The binder covers a mostly helical surface of CowN, the nitrogen fixation sustaining protein from Chromatiaceae, where aromatic side chains lie among charged ones.

Target sequence: MSQAAVKIDRYITFEGIECDEQARRVLDCIRDCIEAPEASSWSAYFERKLDEITRMGQDELFVVGSQVNYIRALFEHHGHREGLDLLDRIEDECC

Starting antibody Fv: VH: QVQLVQSGAEVKKPGASVKVSCKAFGYTFGSFLIHWVRQAPGQGLEWVGWITPKRGTTNYAQKFQGRVTMTRDTSISTAYMELSRLRSDDTAVYYCARPSDDNIGLAIWGQGTMVTVSS VL: DIQMTQSPSSVSASVGDRVTIACRASESIDDLLNWYQQRPGKAPQLLIYAASSLQSGVPSRFSGSGSGTDFTLTINSLQPEDFATYYCQQFRGDHLTFGGGTKLEIK

Structure prediction before any mutation:
């Protein structure tokens, strides 16, 4: 048999690659909210969290999926409709 | 380590103002909101408002609009709450508090400042 | 503002008992609810965040559950140091609100 064993992980599948890309887009929307002039309790929290993700090399999809309700509250506070739509998609399709 | 230390007890007459301080230790002062919460004797907890130490932006409970002013001095890592036109039902312990590192629950509290308003 | 209603206002129980405290929000707050313990003469301490997540250093006999509008705090195997007042608190809205508190008295 000439077929090698295929190591399967999330990054090989099309759906896994799309979910990681959508998580990155959600993080970009979070950055938009942090940079807005209006402050919230969530924007201060997420400013620290984004720094931690970068510094510690954390899995972006895992971080987004574990904090969906905090992220929703941030996006609702700032009226970030694109972020809310992306978050709903990730929650339905990737978590 | 990480702590919030508040100014001492105050006794005031009705109509006066009080300014309570909250000094932060052991963390980056600008990275966390400072909340103010009060508790009248024998009563529950009541949120007064918060301030963003980095920007100085405030959010006050509707009950305190027009009477409370929250400020900070970032050079000494200190937040302030000033309450004006005091009345006897403002008698309470006033706490400052900061969120947790990994959630927005209020994990770090000052020791409280008793403010007594009496004739 | 979102109103938080706690029940009961007080409860008496014995060491080793299981105690359940309820908290109801006037509108859905998802899981954006905290629980605090306040011992007499002390500042409150965070017990539970996000409805069910245990704050670091809190004993495992404490647990929280619920989402939406109805939430519970449960203490399994009550200890003498659990004599305190317990508060729920929502943070869905920009204005935080606390429940009225539940005083737990140990028989």
């Amino acid at each position: 048999m000439s077929q090698a064993a295929v190591k399967i992980d999330r990054y090989i599948t099309f759906e896994g690659i799309e979910c990681d890309e959508q998580a990155r887009r959600v993080l970009d929307c979070i950055r938009d909210c942090i940079e807005a002039p209006e402050a919230s309790s969530w924007s201060a929290y997420f400013e620290r969290k984004l720094d931690e993700i970068t510094r510690m090399g954390q899995d972006e999809l895992f971080v987004v999926g574990s904090q969906v309700n905090y992220i929703r509250a941030l996006f609702e506070h700032h009226g970030h409709r694109e972020g809310l739509d992306l978050l709903d998609r990730i929650e339905d399709e990737c978590c | 380590q990480v702590q919030l230390v508040q100014s001492g007890a105050e006794v005031k007459k009705p109509g006066a103002s009080v300014k309570v301080s909250c000094k932060a230790f052991g963390y980056t002062f600008g990275s966390f909101l400072i909340h103010w919460v009060r508790q009248a004797p024998g009563q529950g907890l009541e949120w007064v408002g918060w301030i963003t130490p980095k920007r100085g932006t405030t959010n006050y409970a509707q009950k305190f609009q027009g009477r409370v002013t929250m400020t900070r001095d970032t050079s000494i890592s200190t937040a302030y709450m000033e309450l004006s036109r005091l009345r006897s039902d403002d008698t309470a312990v006033y706490y400052c508090a900061r969120p947790s590192d990994d959630n927005i629950g209020l994990a770090i509290w000052g020791q409280g400042t008793m403010v007594t308003v009496s004739s | 503002d979102i109103q938080m209603t706690q029940s009961p206002s007080s409860v008496s129980a014995s060491v080793g008992d299981r105690v359940t405290i309820a908290c109801r929000a006037s509108e859905s707050i998802d899981d954006l609810l905290n629980w605090y313990q306040q011992r007499p003469g002390k500042a409150p301490q965070l017990l539970i965040y996000a409805a069910s997540s245990l704050q670091s250093g809190v004993p495992s006999r404490f647990s929280g559950s619920g989402s939406g509008t109805d939430f519970t705090l449960t203490i399994n195997s009550l200890q003498p140091e659990d004599f305190a007042t317990y508060y729920c608190q929502q943070f869905r809205g920009d204005h935080l609100t606390f429940g009225g508190g539940t005083k737990l008295e140990i028989k």

H: and L: mark the binder's heavy and light chains, each numbered sequentially, and target residues have no prefix. All structures and outcomes here are computed, and none has been checked by experiment.

## Variant 1

In CDR-H3, H:Ile104 rests against Trp42, Tyr45 and Tyr70, with a backbone hydrogen bond to Tyr70. In CDR-L3, L:Asp94 hydrogen-bonds to His77. Does mutating H:isoleucine 104 to threonine and L:aspartate 94 to leucine compromise binding?

Yes, predicted binding is severely compromised, and the starting design stays. The complex cannot be modelled reliably, but threonine may be too small and polar for the aromatic cluster.

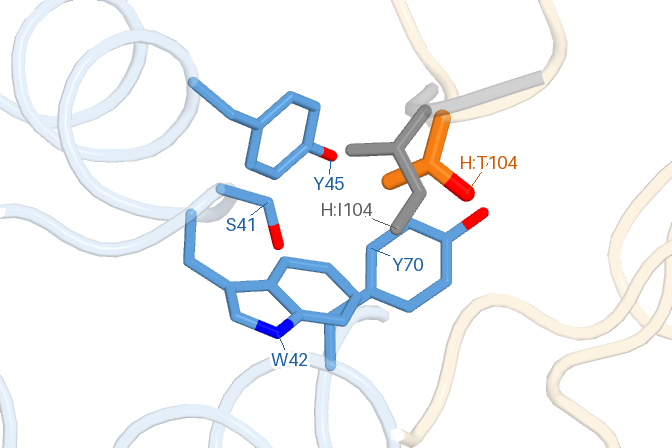
H:isoleucine 104 to threonine beside Trp42, Tyr45 and Tyr70, with the old side chain gray, the new one orange and target residues blue. In every panel, a dashed line is a polar contact in that particular model; the text counts only contacts that most of the models share.

## Variant 2

In CDR-H2, H:Trp50 touches Ser40 and H:Lys54 forms a salt bridge with Glu47. In CDR-H3, H:Asp101 has a backbone hydrogen bond to Arg48 and H:Asn103 meets Tyr70. What word describes the effect of H:tryptophan 50 to glycine, H:lysine 54 to histidine, H:aspartate 101 to tryptophan and H:asparagine 103 to glutamine?

Decline, predicted to be steep, so none is kept. No dependable structure emerges, though losing a large ring and a charge pair could contribute.

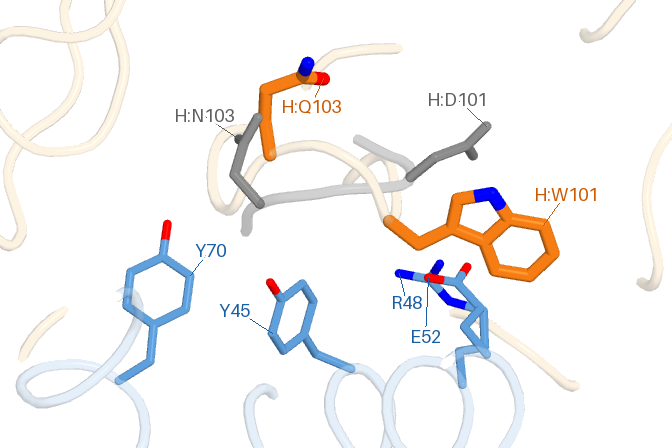
H:aspartate 101 to tryptophan and H:asparagine 103 to glutamine, overlaid on the earlier pose near Arg48 and Tyr70.

## Variant 3

H:Phe32 in CDR-H1 leans on Arg48, the partner of H:Asp101. Do H:phenylalanine 32 to tyrosine and H:aspartate 101 to tyrosine tend to improve or spoil binding?

They tend to spoil it in the prediction, and are dropped. The binder's placement is uncertain, but a bulky ring at H:101 may fit poorly.

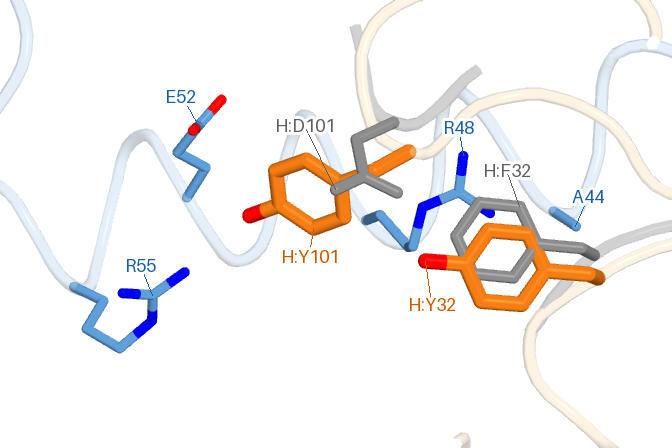
Tyrosines replacing H:Phe32 and H:Asp101, near the target's Ala44, Arg48, Glu52 and Arg55.

## Variant 4

L:Ala50 in CDR-L2 and L:Gly93 in CDR-L3 make no lasting target contact. Do L:alanine 50 to leucine and L:glycine 93 to isoleucine make this a better binder?

Yes, a far better one by prediction, and it becomes the best design so far. L:Leu50 reaches Tyr70, and L:Ile93 grazes Trp42. L:Asp94 trades His77 for the Ser41 backbone, H:Trp50 hydrogen-bonds to Ser41, and H:Leu33 meets Ala44. The gain may reflect this wider resettling, and neither mutation can claim it alone.

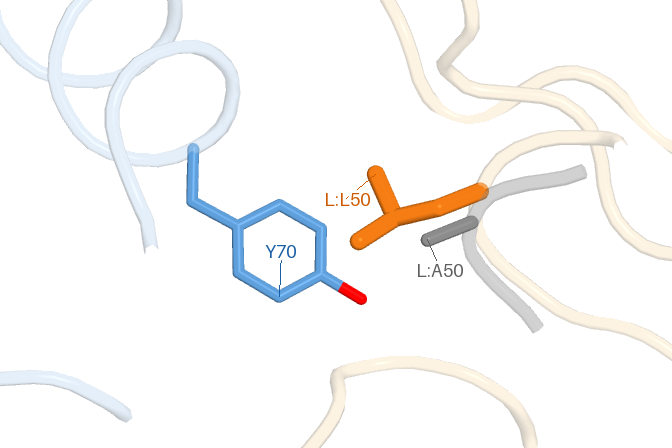
L:alanine 50 to leucine beside Tyr70.

## Variant 5

L:Leu32 in CDR-L1 lies against Asn69 and Tyr70, and L:Leu50 against Tyr70. Do L:leucine 32 to alanine and L:leucine 50 to methionine do anything to binding at all?

Yes, they greatly weaken predicted binding and are discarded. L:Met50 still meets Tyr70, as L:Phe91 now does, but L:Ala32 loses touch with the target. That lost contact is a plausible cause.

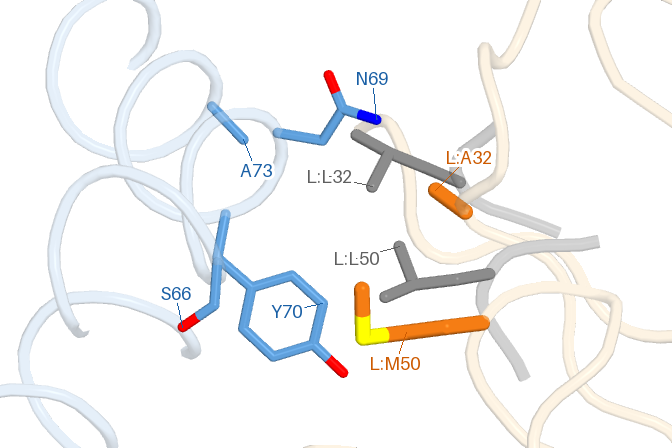
L:leucine 32 to alanine and L:leucine 50 to methionine near Asn69 and Tyr70.

## Variant 6

H:Leu33 touches Ser41 and Ala44, L:Asp31 hydrogen-bonds to Asn69, L:Leu50 meets Tyr70, and L:Asp94 bonds to Ser41 beside Trp42. Is binding compromised by H:leucine 33 to histidine, L:aspartate 31 to tyrosine, L:leucine 50 to methionine and L:aspartate 94 to glutamine?

Yes, computed binding suffers badly, and none is kept. With no trustworthy structure, disruption around Ser41 is only a guess.

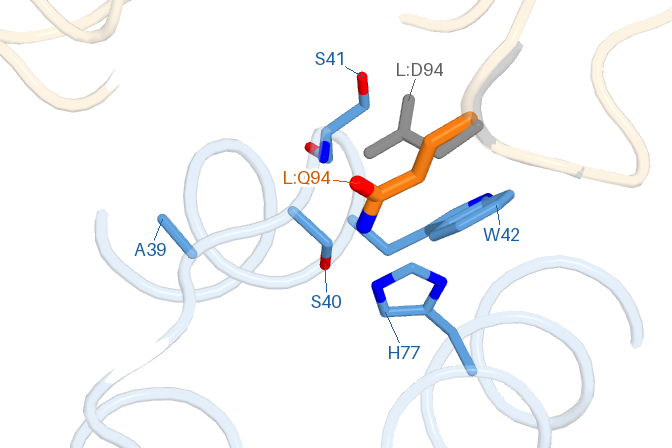
L:aspartate 94 to glutamine, overlaid on the earlier pose near Ser41, Trp42 and His77.

## Variant 7

H:Phe32 touches Arg48, H:Trp50 spans Ala39 to Ser41, H:Asn103 meets Tyr70, and framework residue L:Tyr49 skims Tyr70. What follows from H:phenylalanine 32 to glutamate, H:tryptophan 50 to histidine, H:asparagine 103 to leucine and L:tyrosine 49 to methionine?

Decline, and a large predicted one, so the set is dropped. H:Glu32 leaves the target, H:His50 retains only Ser40, H:Leu103 just brushes Tyr45, and L:Met49 still skims Tyr70. H:Ile104 also loses its backbone bond. These losses probably outweigh gains such as a salt bridge between L:Asp30 and Arg72.

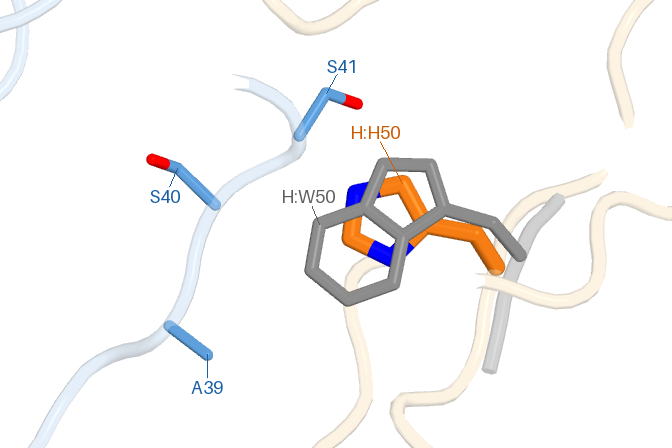
H:tryptophan 50 to histidine beside Ala39, Ser40 and Ser41.

## Variant 8

H:Asn103 touches Tyr70, and H:Ile104 contacts the whole aromatic cluster. Would H:asparagine 103 to isoleucine and H:isoleucine 104 to glycine tend to improve or spoil binding?

They are predicted to spoil it greatly and are not kept. No reliable arrangement is found, but glycine presumably leaves the cluster uncovered.

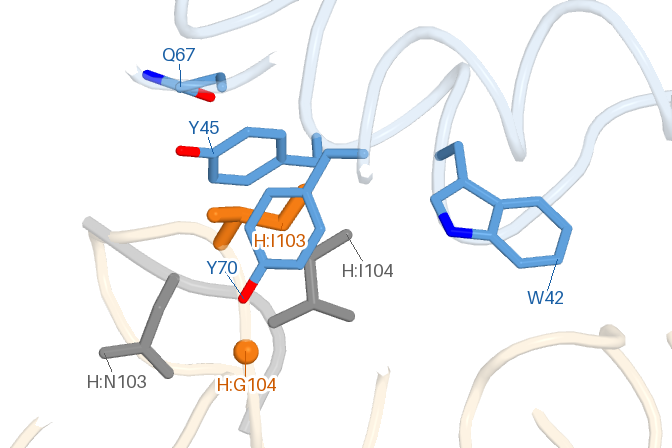
H:asparagine 103 to isoleucine and H:isoleucine 104 to glycine, overlaid on the earlier pose near Trp42, Tyr45 and Tyr70.

## Variant 9

H:Arg55 in CDR-H2 hydrogen-bonds to the backbone of Ile34, Ala36 and Pro37, while H:Asp101 bonds to Arg48. Do H:arginine 55 to lysine and H:aspartate 101 to asparagine make a better binder?

No, it is predicted to be about the same, and neither is adopted. H:Lys55 only grazes Ile34 and Ala36, while H:Asn101 preserves the backbone bond to Arg48. The arginine's bonds and the aspartate's charge both seem dispensable.

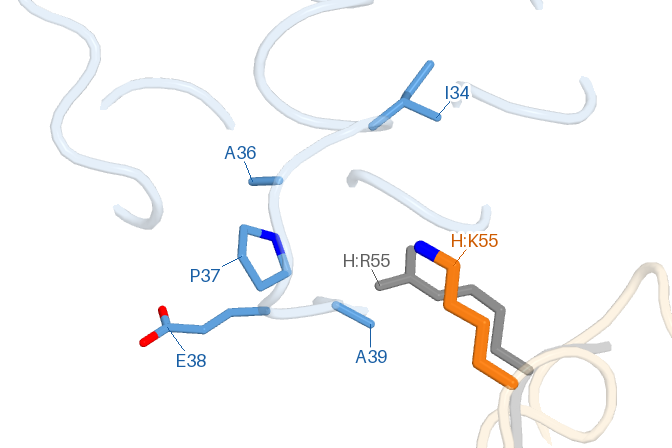
H:arginine 55 to lysine near Ile34, Ala36 and Pro37.

## Variant 10

H:Phe32 rests on Arg48, which H:Ser100 in CDR-H3 scarcely reaches. Do H:phenylalanine 32 to tyrosine and H:serine 100 to aspartate affect binding at all?

Yes, they strengthen predicted binding, and both carry forward. H:Tyr32 stays on Arg48, H:Asp100 makes a backbone hydrogen bond to it, and H:Asp102 gains a salt bridge with Lys49. Extra negative charge may suit this basic patch. The same tyrosine appears in variant 3, which points to H:Tyr101 as the trouble there.

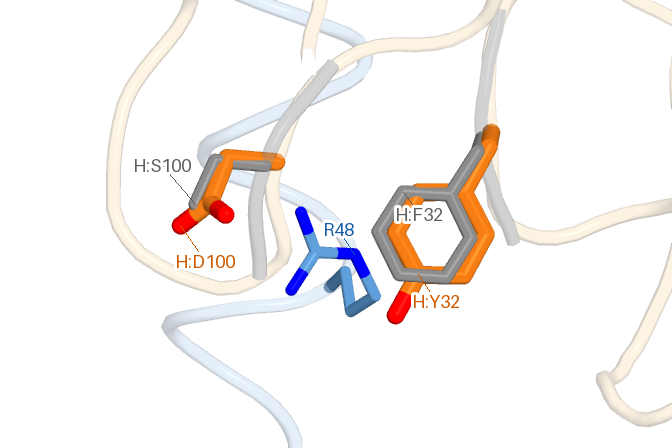
H:phenylalanine 32 to tyrosine and H:serine 100 to aspartate beside Arg48.

## Variant 11

H:Gly30 has no stable contact, H:Ile104 sits in the aromatic cluster, L:Leu50 meets Tyr70, and L:Arg92 pairs with Glu76. Do H:glycine 30 to threonine, H:isoleucine 104 to leucine, L:leucine 50 to alanine and L:arginine 92 to lysine compromise binding?

No, predicted binding is about the same, and the best design so far stands. H:Leu104 and L:Lys92 preserve the old contacts, while H:Thr30 and L:Ala50 make no steady ones. Leucine at L:50 appears nonessential here, perhaps offset by new backbone bonds from H:Ser31 to Arg48 and H:Asp101 to Lys49.

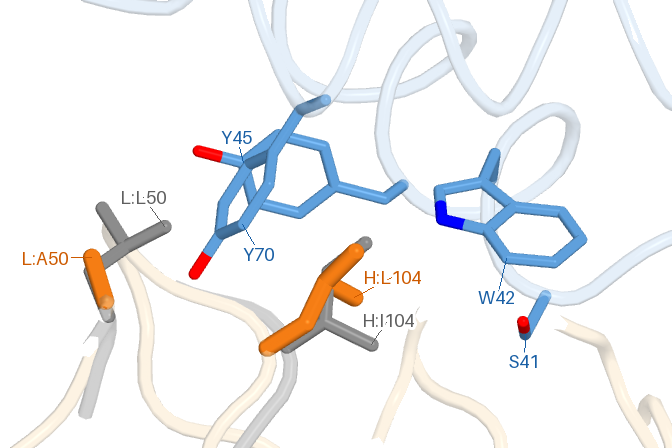
H:isoleucine 104 to leucine and L:leucine 50 to alanine near Trp42, Tyr45 and Tyr70.

## Variant 12

H:Ile104 occupies the cluster, L:Asp30 has no steady partner, and L:Phe91 and L:Ile93 brush Trp42. Which word sums up H:isoleucine 104 to leucine, L:aspartate 30 to arginine, L:phenylalanine 91 to aspartate and L:isoleucine 93 to threonine?

Improvement, as predicted, and all four carry forward. H:Leu104 holds the same contacts, and L:Asp91 and L:Thr93 still only brush Trp42. L:Arg30 forms a salt bridge with Glu76 while lying against the like-charged Arg72, and H:Arg55 pairs with Glu47. The new charge pairs may explain the gain, although no mutation is tested alone.

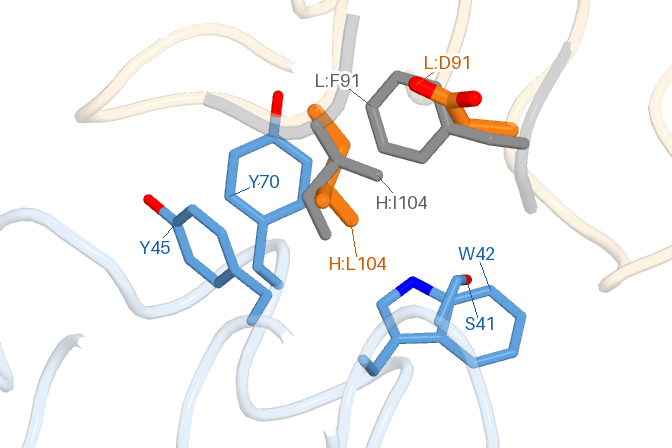
H:isoleucine 104 to leucine and L:phenylalanine 91 to aspartate near Trp42, Tyr45 and Tyr70.

## Variant 13

H:Asp101 bonds to Arg48, H:Leu104 fills the cluster, L:Arg30 pairs with Glu76, and L:Asp91 skims Trp42. Do H:aspartate 101 to glutamate, H:leucine 104 to asparagine, L:arginine 30 to leucine and L:aspartate 91 to lysine tend to improve or spoil binding?

They spoil predicted binding severely and are discarded. The geometry is unresolved, but a polar residue among the aromatics and a lost salt bridge are reasonable suspects.

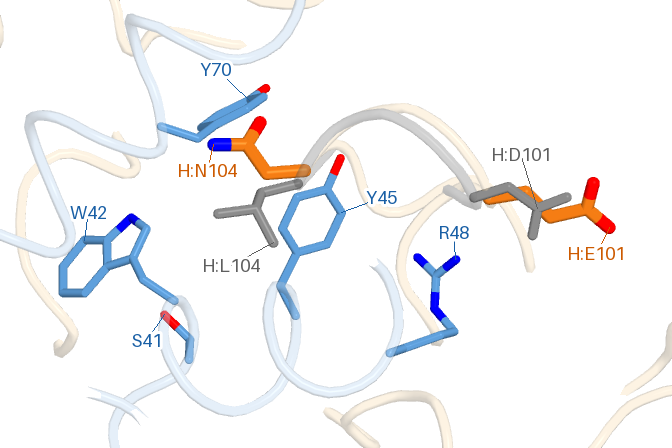
H:leucine 104 to asparagine and H:aspartate 101 to glutamate, overlaid on the earlier pose near Trp42, Tyr45, Arg48 and Tyr70.

## Variant 14

H:Asn103 has a backbone bond to Tyr45 and rests on Tyr70, which L:Tyr49 grazes. Do H:asparagine 103 to glutamate and L:tyrosine 49 to leucine make this a better binder?

No, a much worse one by prediction, so neither stays. H:Glu103 hardly reaches either tyrosine, L:Leu49 has no steady contact, and L:Leu50 slips off Asn69. Looser packing around Tyr70 may be responsible.

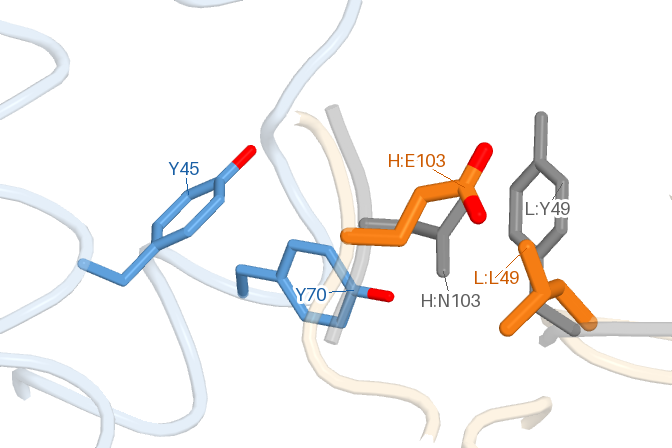
H:asparagine 103 to glutamate and L:tyrosine 49 to leucine near Tyr45 and Tyr70.

## Variant 15

L:Asp31 hydrogen-bonds to Asn69, and L:Leu32 touches Tyr70. Do L:aspartate 31 to leucine and L:leucine 32 to serine do anything to binding?

Not really: the pair is predicted to be neutral and is not adopted. L:Leu31 lies against Asn69 with a backbone hydrogen bond, and L:Ser32 also bonds to Asn69. These contacts may compensate for lost packing, since serine offers a hydroxyl that the alanine in variant 5 lacks.

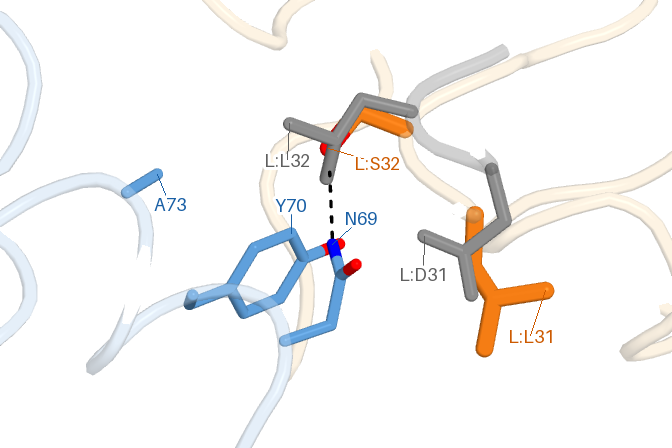
L:aspartate 31 to leucine and L:leucine 32 to serine near Asn69, Tyr70 and Ala73.

## The final design and what the target wants

The best design overall is variant 12, which includes the mutations of variants 4 and 10, with L:93 changed again to threonine. Its predicted binding is far better than that of the start.

Final sequence: VH: QVQLVQSGAEVKKPGASVKVSCKAFGYTFGSYLIHWVRQAPGQGLEWVGWITPKRGTTNYAQKFQGRVTMTRDTSISTAYMELSRLRSDDTAVYYCARPDDDNLGLAIWGQGTMVTVSS VL: DIQMTQSPSSVSASVGDRVTIACRASESIRDLLNWYQQRPGKAPQLLIYLASSLQSGVPSRFSGSGSGTDFTLTINSLQPEDFATYYCQQDRTDHLTFGGGTKLEIK

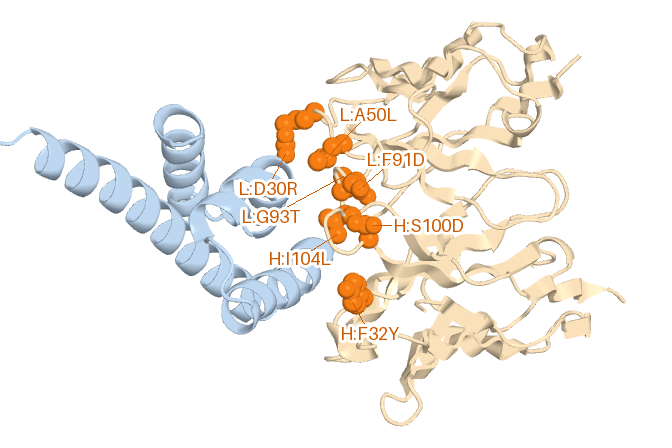
The final complex, with the target pale blue, the binder pale orange and side chains that differ from the start as orange spheres.

The predictions favor a branched hydrophobic residue, isoleucine or leucine, at H:104 against Trp42, Tyr45 and Tyr70, with H:Asn103 beside it. Around this core, they favor an aromatic ring at H:32 on Arg48, aspartates at H:100 and H:102 by Arg48 and Lys49, and basic residues at L:30 and L:92 facing Glu76 and at H:54 facing Glu47. H:Leu33, H:Trp50 and L:Asp94 cover the Ser41 region, while L:32 seems to need either packing or a hydrogen bond.

They disfavor glycine or polar residues at H:104, bulky rings at H:101, and replacement of H:Asn103 or H:Trp50. Because every variant combines mutations, these preferences for single positions remain inferences.